Designing a nanobody against an Acidiplasma winged helix-turn-helix domain

A glutamate stands out from a helix at this site, a negative charge among mostly nonpolar side chains, with glycines and a short strand nearby. The target is a winged helix-turn-helix domain-containing protein from Acidiplasma, possibly just one domain of it, and the binder is a nanobody of 126 residues. Every structure and binding outcome here comes from a model's prediction, and none from an experiment.

The target sequence is: MALIKSKEGKKIFIIREMLEAIKLSDGMNITKIIYKCNLNYQYAIKLLEDLAGRGVIQLIDYKGGIKYKITATGIKYLNDLKSI

The starting nanobody is: QVQLVESGGGLVQAGGSLRLSCAVSGRTYIPFAMGWFRQAPGKEREFVAGIRILSRKTYVADSAKGRFTISRDNAKNSVYLQMDSLKPEDTALYYCAAAQYLPGGGFYSPEAYDYWGQGTQVTVSS

Co-folded model of the target and the binder:
Amino acid sequence: MALIKSKEGKKIFIIREMLEAIKLSDGMNITKIIYKCNLNYQYAIKLLEDLAGRGVIQLIDYKGGIKYKITATGIKYLNDLKSI
Amino acid sequence: QVQLVESGGGLVQAGGSLRLSCAVSGRTYIPFAMGWFRQAPGKEREFVAGIRILSRKTYVADSAKGRFTISRDNAKNSVYLQMDSLKPEDTALYYCAAAQYLPGGGFYSPEAYDYWGQGTQVTVSS
């Protein structure tokens, strides 16, 4: 089993796993994302902010917190990541 | 249905301070970014300050740098513009704006923002 050695390859793998988890749960809060993807908070926020700005995910006000939900554009993007 | 309501404008002497507030209501979505723009008579609407909601990273126009500070209150879901050392040239109608998405370079452009308030007048007398 080969390890991903490049910084871009590691980032792409993390983003794919993050989006897959969000998709399977039909949205997810930051605490669950960090736990499932084994991320630190600041790095997770940086990735989520970039994805939100690009329209891959959207932020939903849910019970006083933020729920991160994948968009239709995001599903297409996730499928493209899986074909690499 | 998203509504942005500005408050805190008024008349102030040069060198004085004002704090503008922008309340967001009637929404399911949390915007990616929020900003303050201003428009003086006969001029185009110009960027003053902006904030990315998740990271709280802020941007301030060169004309306001060091004098104006944008911030967000998570508990009240409000965005503030603290304006210090006010000058007569700061006189304008100040608008709050929100963006769902903000692709690169759009932060400073009014066209990138999806929702706008009605504005609050700031008048700085000499």
């Amino acid at each position: 089993m080969a390890l991903i050695k490049s910084k871009e390859g590691k980032k792409i793998f993390i983003i794919r796993e993050m989006l897959e988890a969000i998709k399977l749960s039909d949205g997810m809060n930051i605490t669950k994302i960090i736990y499932k993807c084994n991320l630190n908070y600041q790095y997770a926020i940086k990735l989520l902010e970039d994805l939100a700005g690009r329209g891959v995910i959207q932020l939903i006000d849910y019970k006083g917190g933020i729920k991160y939900k994948i968009t239709a554009t995001g599903i297409k993007y996730l499928n493209d990541l899986k074909s690499i | 249905q998203v509504q942005l309501v500005e408050s805190g404008g008024g008349l102030v002497q040069a060198g004085g301070s004002l704090r503008l507030s922008c309340a967001v209501s009637g929404r399911t979505y949390i915007p990616f970014a929020m900003g303050w723009f201003r428009q003086a008579p006969g001029k185009e609407r110009e960027f003053v300050a902006g904030i990315r909601i998740l990271s709280r990273k802020t941007y301030v126009a060169d004309s306001a740098k060091g004098r104006f500070t944008i911030s967000r209150d998570n508990a009240k879901n409000s965005v503030y513009l603290q304006m210090d050392s006010l000058k007569p040239e700061d006189t304008a109608l100040y608008y709050c704006a929100a963006a769902q998405y903000l692709p690169g370079g759009g932060f400073y452009s009014p066209e990138a923002y999806d929702y706008w308030g009605q504005g609050t007048q700031v008048t700085v007398s000499s």

Numbering runs sequentially along each chain, without an antibody scheme. At the start, the binder's CDR1 loop lies along the target strand around Leu59 and reaches the helix, CDR2 faces the target's Glu49, and CDR3 meets the target's Gly53 and Gly55. Substitutions are always in the binder, and each design is compared with its parent, the best design up to that point.

What does Tyr101 to Val do in CDR3? Computed binding stays about the same. Valine rests against the target's Gly55, as tyrosine does, and the binder's Arg27 picks up a contact with the target's Asp61. The aromatic ring seems dispensable for covering this glycine. The starting design remains the parent.

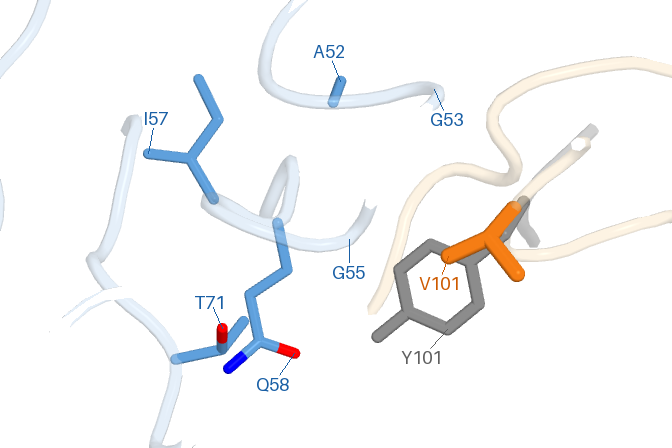
Tyr101 to Val near target Gly53 and Gly55, with the old side chain in gray, the new one in orange and target residues in blue. Only one of the repeated predictions is pictured each time, with dashes for its possible hydrogen bonds; the text follows the consensus of the predictions, so the two can differ.

How does CDR2 respond to Arg52 to Asn together with Leu54 to Tyr? The pair brings a large predicted loss and is dropped. In the parent, Arg52 forms a salt bridge with the target's Glu49, while Leu54 nestles among the target's Leu48, Glu49, Leu59 and Tyr68. The variant cannot be placed reliably on the target, and this design alone cannot separate the lost charge from the added bulk.

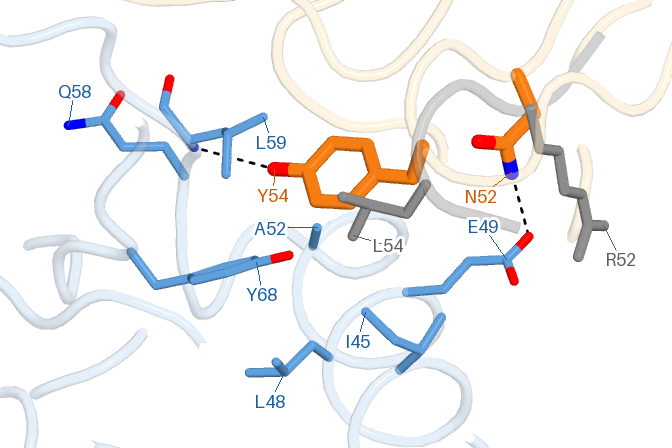
Arg52 to Asn and Leu54 to Tyr, with target Leu48, Glu49, Leu59 and Tyr68.

And Arg52 to Asn by itself? Computed binding again falls steeply, so the parent stays. No dependable bound arrangement emerges. Asparagine is shorter than arginine and neutral, so it cannot form the salt bridge with the target's Glu49, which is the likely cause. This substitution is enough for a large predicted loss, leaving the effect of tyrosine at 54 unknown.

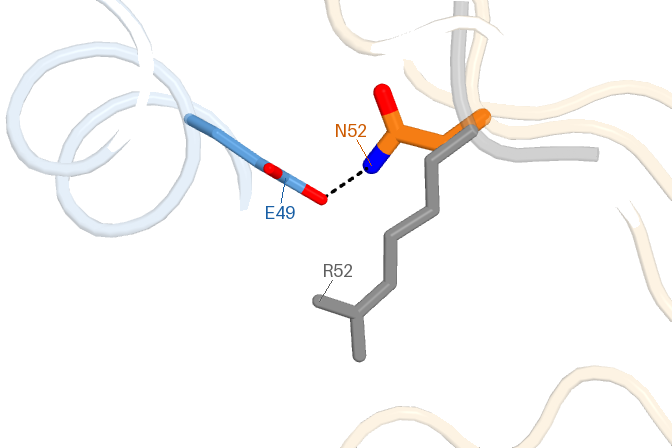
Arg52 to Asn beside target Glu49.

What happens when Tyr29 to Phe in CDR1 is combined with Ser55 to Gly in CDR2? The combination is computed to be strongly unfavorable and is set aside. Tyr29 normally lies against the target's Gln58 and Ile60, and Ser55 hydrogen-bonds to the target's Glu49 through both side chain and backbone. Each substitution removes a hydroxyl, and glycine may also loosen its loop. With the variant's placement uncertain, neither can be singled out.

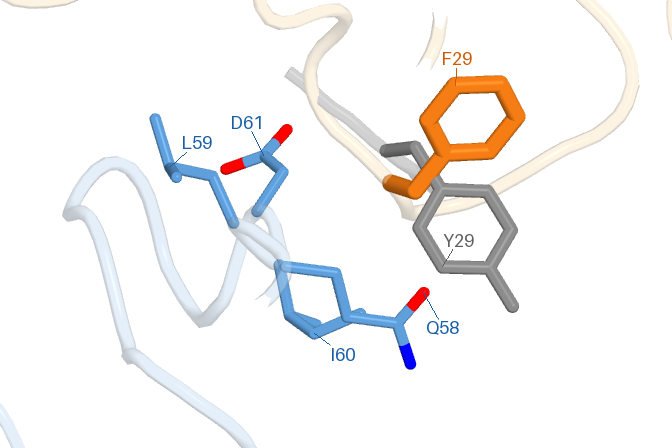
Tyr29 to Phe beside target Gln58, Leu59, Ile60 and Asp61.

What about Leu54 to Trp alone? Computed binding goes down sharply, and leucine stays. The model finds no convincing way to seat this variant. Leucine occupies the space between the target's helix, at Leu48 and Glu49, and its strand residues Leu59 and Tyr68. Tryptophan is also hydrophobic, but its broad, rigid rings are probably too large for that space.

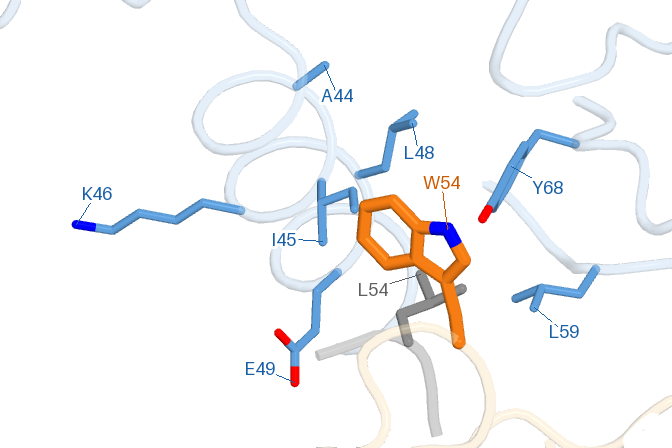
Leu54 to Trp among target Ile45, Leu48, Glu49, Leu59 and Tyr68.

How does Pro31 to Leu in CDR1 fare? The result is a large predicted loss, and it is not kept. Proline only grazes the target's Leu59, so direct contact does little to explain this, and the variant's position on the target is unresolved. Proline restricts the backbone, and here it may shape the loop that presents the binder's Ile30 and Phe32.

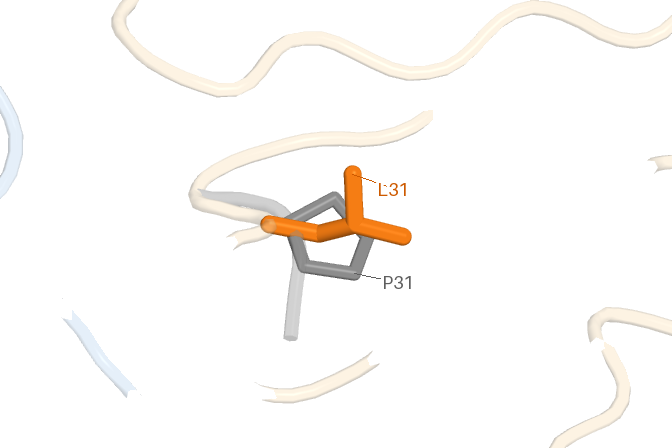
Pro31 to Leu, with the variant laid onto the parent's pose and no target residue near enough to be drawn.

What follows from Ser55 to Ile? Computed binding is essentially unchanged, and the parent stands. Serine's hydrogen bonds to the target's Glu49 give way to isoleucine leaning against the same residue. A glutamate has a nonpolar stem beneath its charged tip, so contact there may compensate for the lost bonds.

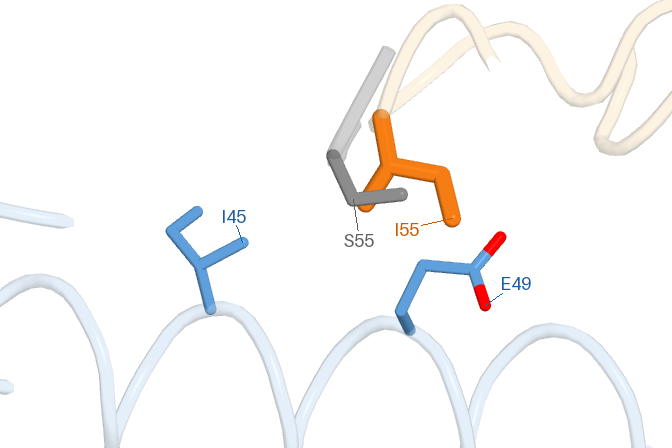
Ser55 to Ile beside target Ile45 and Glu49.

What is the effect of Leu102 to Lys in CDR3? Computed binding goes up, and this design becomes the parent. The backbone hydrogen bond to the target's Gly53 survives, and lysine now also lies against that glycine. Its long, flexible chain may settle over the exposed end of the helix better than branched leucine does. No new salt bridge appears.

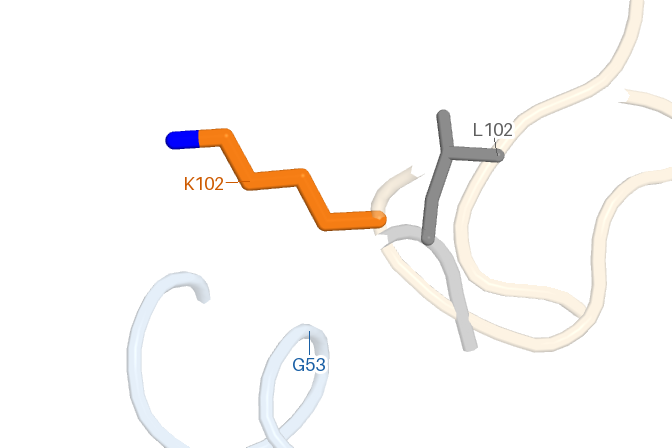
Leu102 to Lys beside target Gly53.

With Lys102 in place, how does Tyr101 to Pro turn out? It gives a predicted loss, so tyrosine stays. Contact at this position shifts from the target's Gly55 to its Gly53. Elsewhere, the binder loses the backbone hydrogen bonds from Lys102 to target Gly53 and from Ile30 to target Leu59, along with the salt bridge from Arg52 to target Glu49. Since all three loops are affected, proline's constrained backbone may be shifting the whole nanobody.

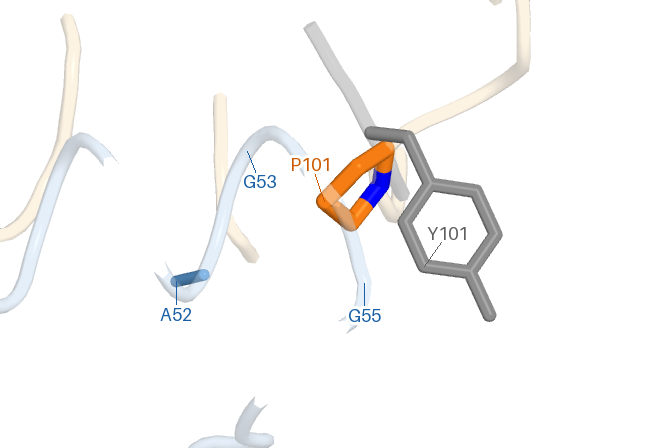
Tyr101 to Pro near target Ala52, Gly53 and Gly55.

What does Ser55 to Asp do? It is computed to be highly unfavorable and goes no further. Where serine hydrogen-bonds to the target's Glu49, aspartate brings a negative charge close to another negative charge. Repulsion is the likely explanation, especially as uncharged isoleucine is tolerated here.

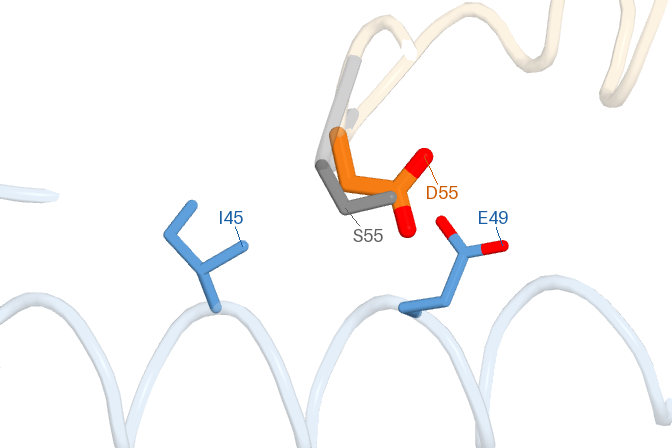
Ser55 to Asp beside target Ile45 and Glu49.

How does Tyr101 to Arg compare with the parent? This is a predicted gain, and Arg101 is carried forward alongside Lys102. Arginine sits against the target's Gly55, just as tyrosine does, and gains no charged partner. The contacts therefore do not explain the improvement.

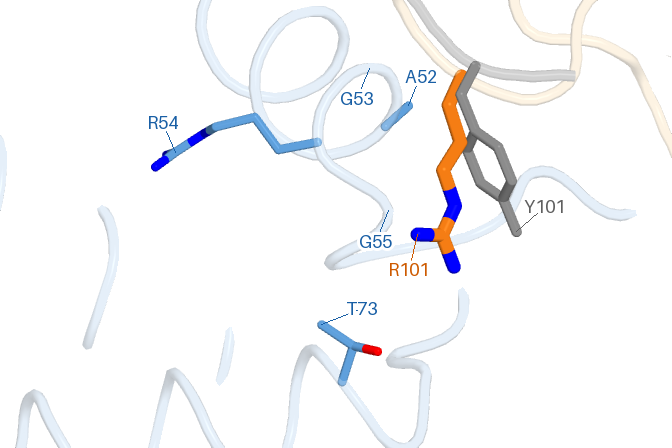
Tyr101 to Arg near target Gly53, Arg54, Gly55 and Thr73.

What comes of Leu54 to Ile in CDR2 with Gln100 to Ser in CDR3? Computed binding rises, and both enter the parent. Isoleucine keeps leucine's contacts with the target's Leu48, Glu49, Leu59 and Tyr68 and also reaches its Ile45. The binder's Ile53 now meets the target's Leu59, while the binder's Tyr29 loses touch with the target's Ile60. Serine at 100, like glutamine, only brushes the target's Ala52. A better fit at 54 is plausible, but neither substitution is tested alone, so the credit belongs to the pair.

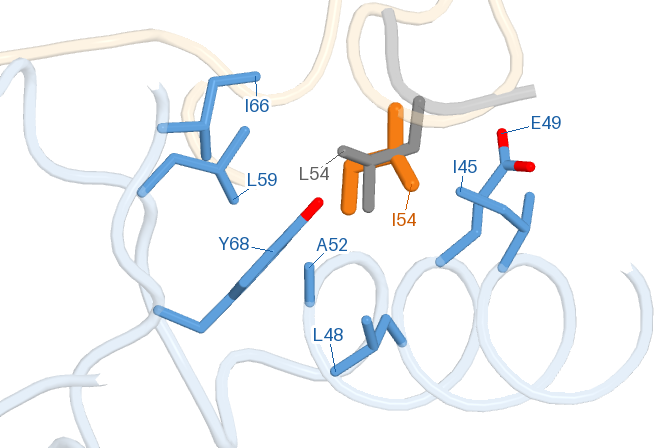
Leu54 to Ile among target Ile45, Leu48, Glu49, Leu59 and Tyr68.

How do Thr28 to Ala and Ile54 to Gly behave together? They produce a large predicted loss, and neither is retained. Alanine keeps the backbone hydrogen bond to the target's Asp61 but gives up threonine's contact with the target's Ile60. Glycine at 54 has only faint contact with the target's Ile45, Leu59 and Tyr68. Emptying that hydrophobic space probably costs a good deal, although the change at 28 may contribute.

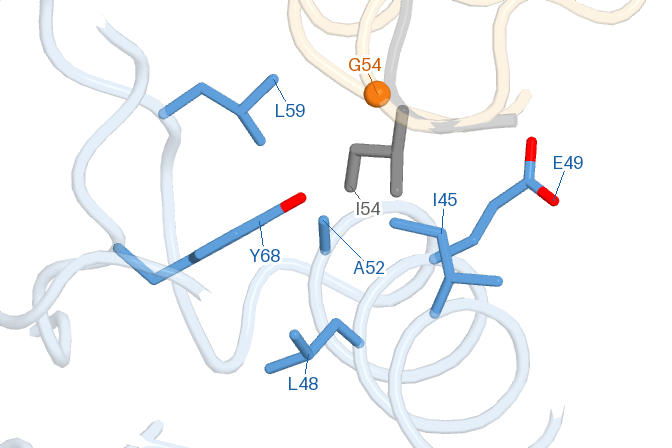
Ile54 to Gly among target Ile45, Leu48, Leu59 and Tyr68.

What happens in CDR1 with Ile30 to Val and Phe32 to Ile? Computed binding holds roughly level, and the parent is unchanged. Valine still touches the target's Leu59, Ile60, Asp61 and Ile66, though the backbone hydrogen bond to Leu59 disappears. Isoleucine at 32 keeps the target's Ala52 but loses phenylalanine's contacts with Glu49 and Gly53. These smaller hydrophobic residues seem adequate as a pair, despite the thinner interface.

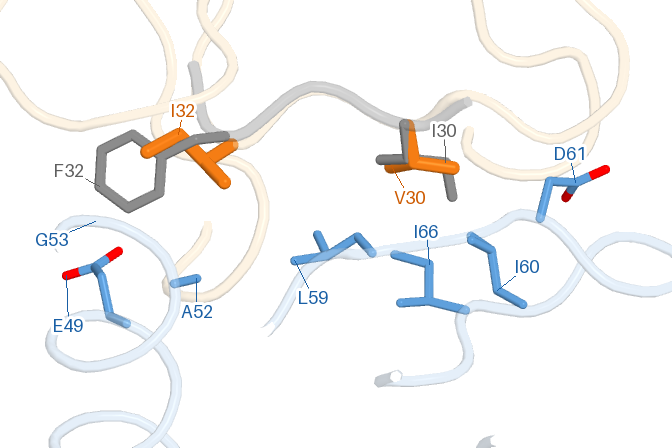
Ile30 to Val and Phe32 to Ile, with target Ala52, Leu59, Ile60, Asp61 and Ile66.

And Arg27 to Lys, also in CDR1? There is no clear predicted change, so arginine remains. Neither side chain makes lasting contact with the target in this comparison, and both are positively charged, which fits the even result.

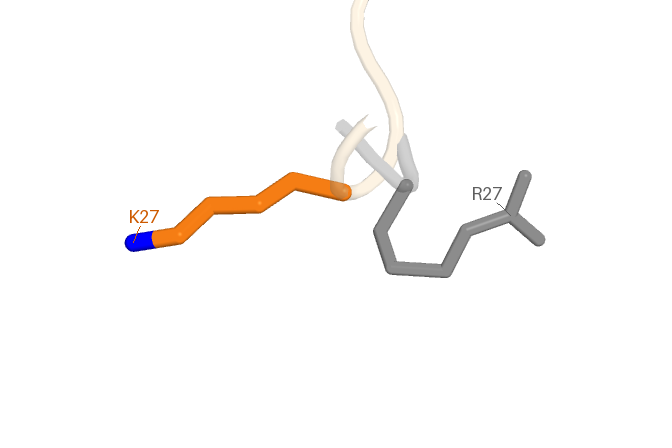
Arg27 to Lys, with no target residue close enough to be drawn.

What does Arg101 to Val do in the present parent? Computed binding is about equal, and Arg101 is kept. Arginine's contact with the target's Gly55 is replaced by light touches on its Ala52, Gly53 and Gly55. Valine has now matched both tyrosine and arginine in different parents, so arginine's earlier advantage may depend on the surrounding sequence and is no firm evidence that charge is needed here.

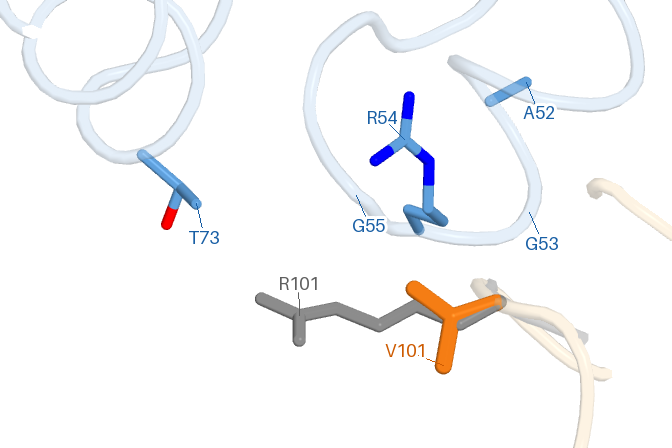
Arg101 to Val near target Ala52, Gly53 and Gly55.

How does Arg52 to Ile fare alongside Ser55 to Ile? Computed binding drops a long way, and the parent is retained. Isoleucine at 52 scarcely reaches the target's Glu49, and the salt bridge is gone. Isoleucine at 55 trades serine's hydrogen bond for contact with the target's Ile45 and Glu49, while the binder's Ile53 loses the target's Leu59. Because Ser55 to Ile alone is neutral in an earlier parent, losing Arg52 is the likelier cause.

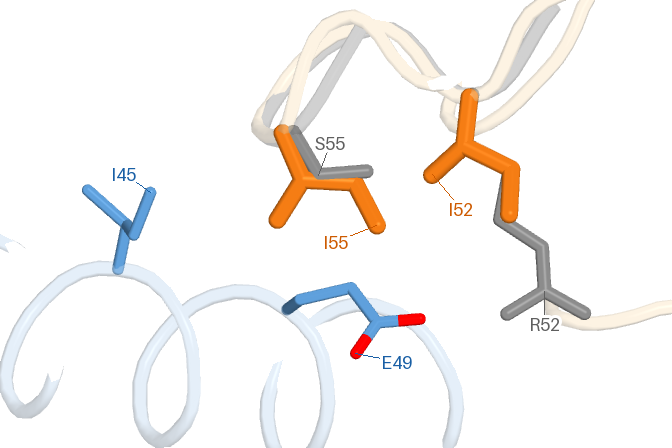
Arg52 to Ile and Ser55 to Ile, with target Ile45 and Glu49.

The best design overall carries Leu54 to Ile, Gln100 to Ser, Tyr101 to Arg and Leu102 to Lys. It shows a large predicted gain over the start, and its interface is modelled with confidence.

Its sequence is: QVQLVESGGGLVQAGGSLRLSCAVSGRTYIPFAMGWFRQAPGKEREFVAGIRIISRKTYVADSAKGRFTISRDNAKNSVYLQMDSLKPEDTALYYCAAASRKPGGGFYSPEAYDYWGQGTQVTVSS

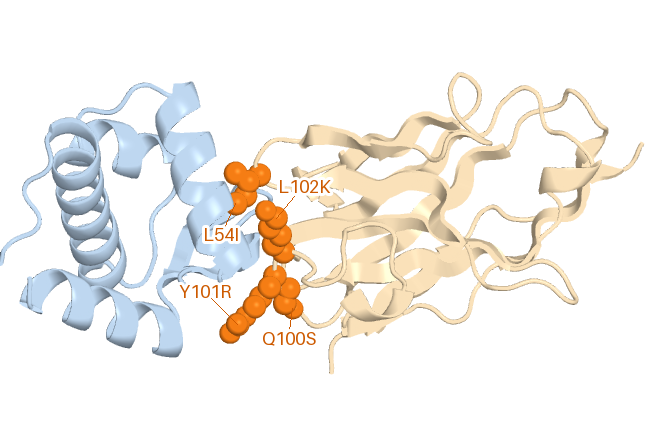
The final complex, with the target in pale blue, the binder in pale orange and the side chains that differ from the start as orange spheres.

For this target, the predictions favor a long, positive side chain at binder position 52 to pair with the target's Glu49; every design without that arginine suffers a large predicted loss. Beside it, position 55 accepts neutral serine or isoleucine. Position 54 does best with a medium-sized aliphatic residue, leucine or isoleucine, filling the space bounded by the target's Ile45, Leu48, Leu59 and Tyr68.

In CDR1, the favored design makes backbone hydrogen bonds from Thr28 to target Asp61 and from Ile30 to target Leu59. It keeps hydrophobic side chains at 30 and 32, where size has some latitude, and proline at 31. In CDR3, the predictions favor lysine at 102 against the target's Gly53, and arginine at 101 over the target's Gly55, though valine serves about as well there. They argue against a negative charge at 55, tryptophan and probably glycine at 54, leucine in place of Pro31, and proline at 101.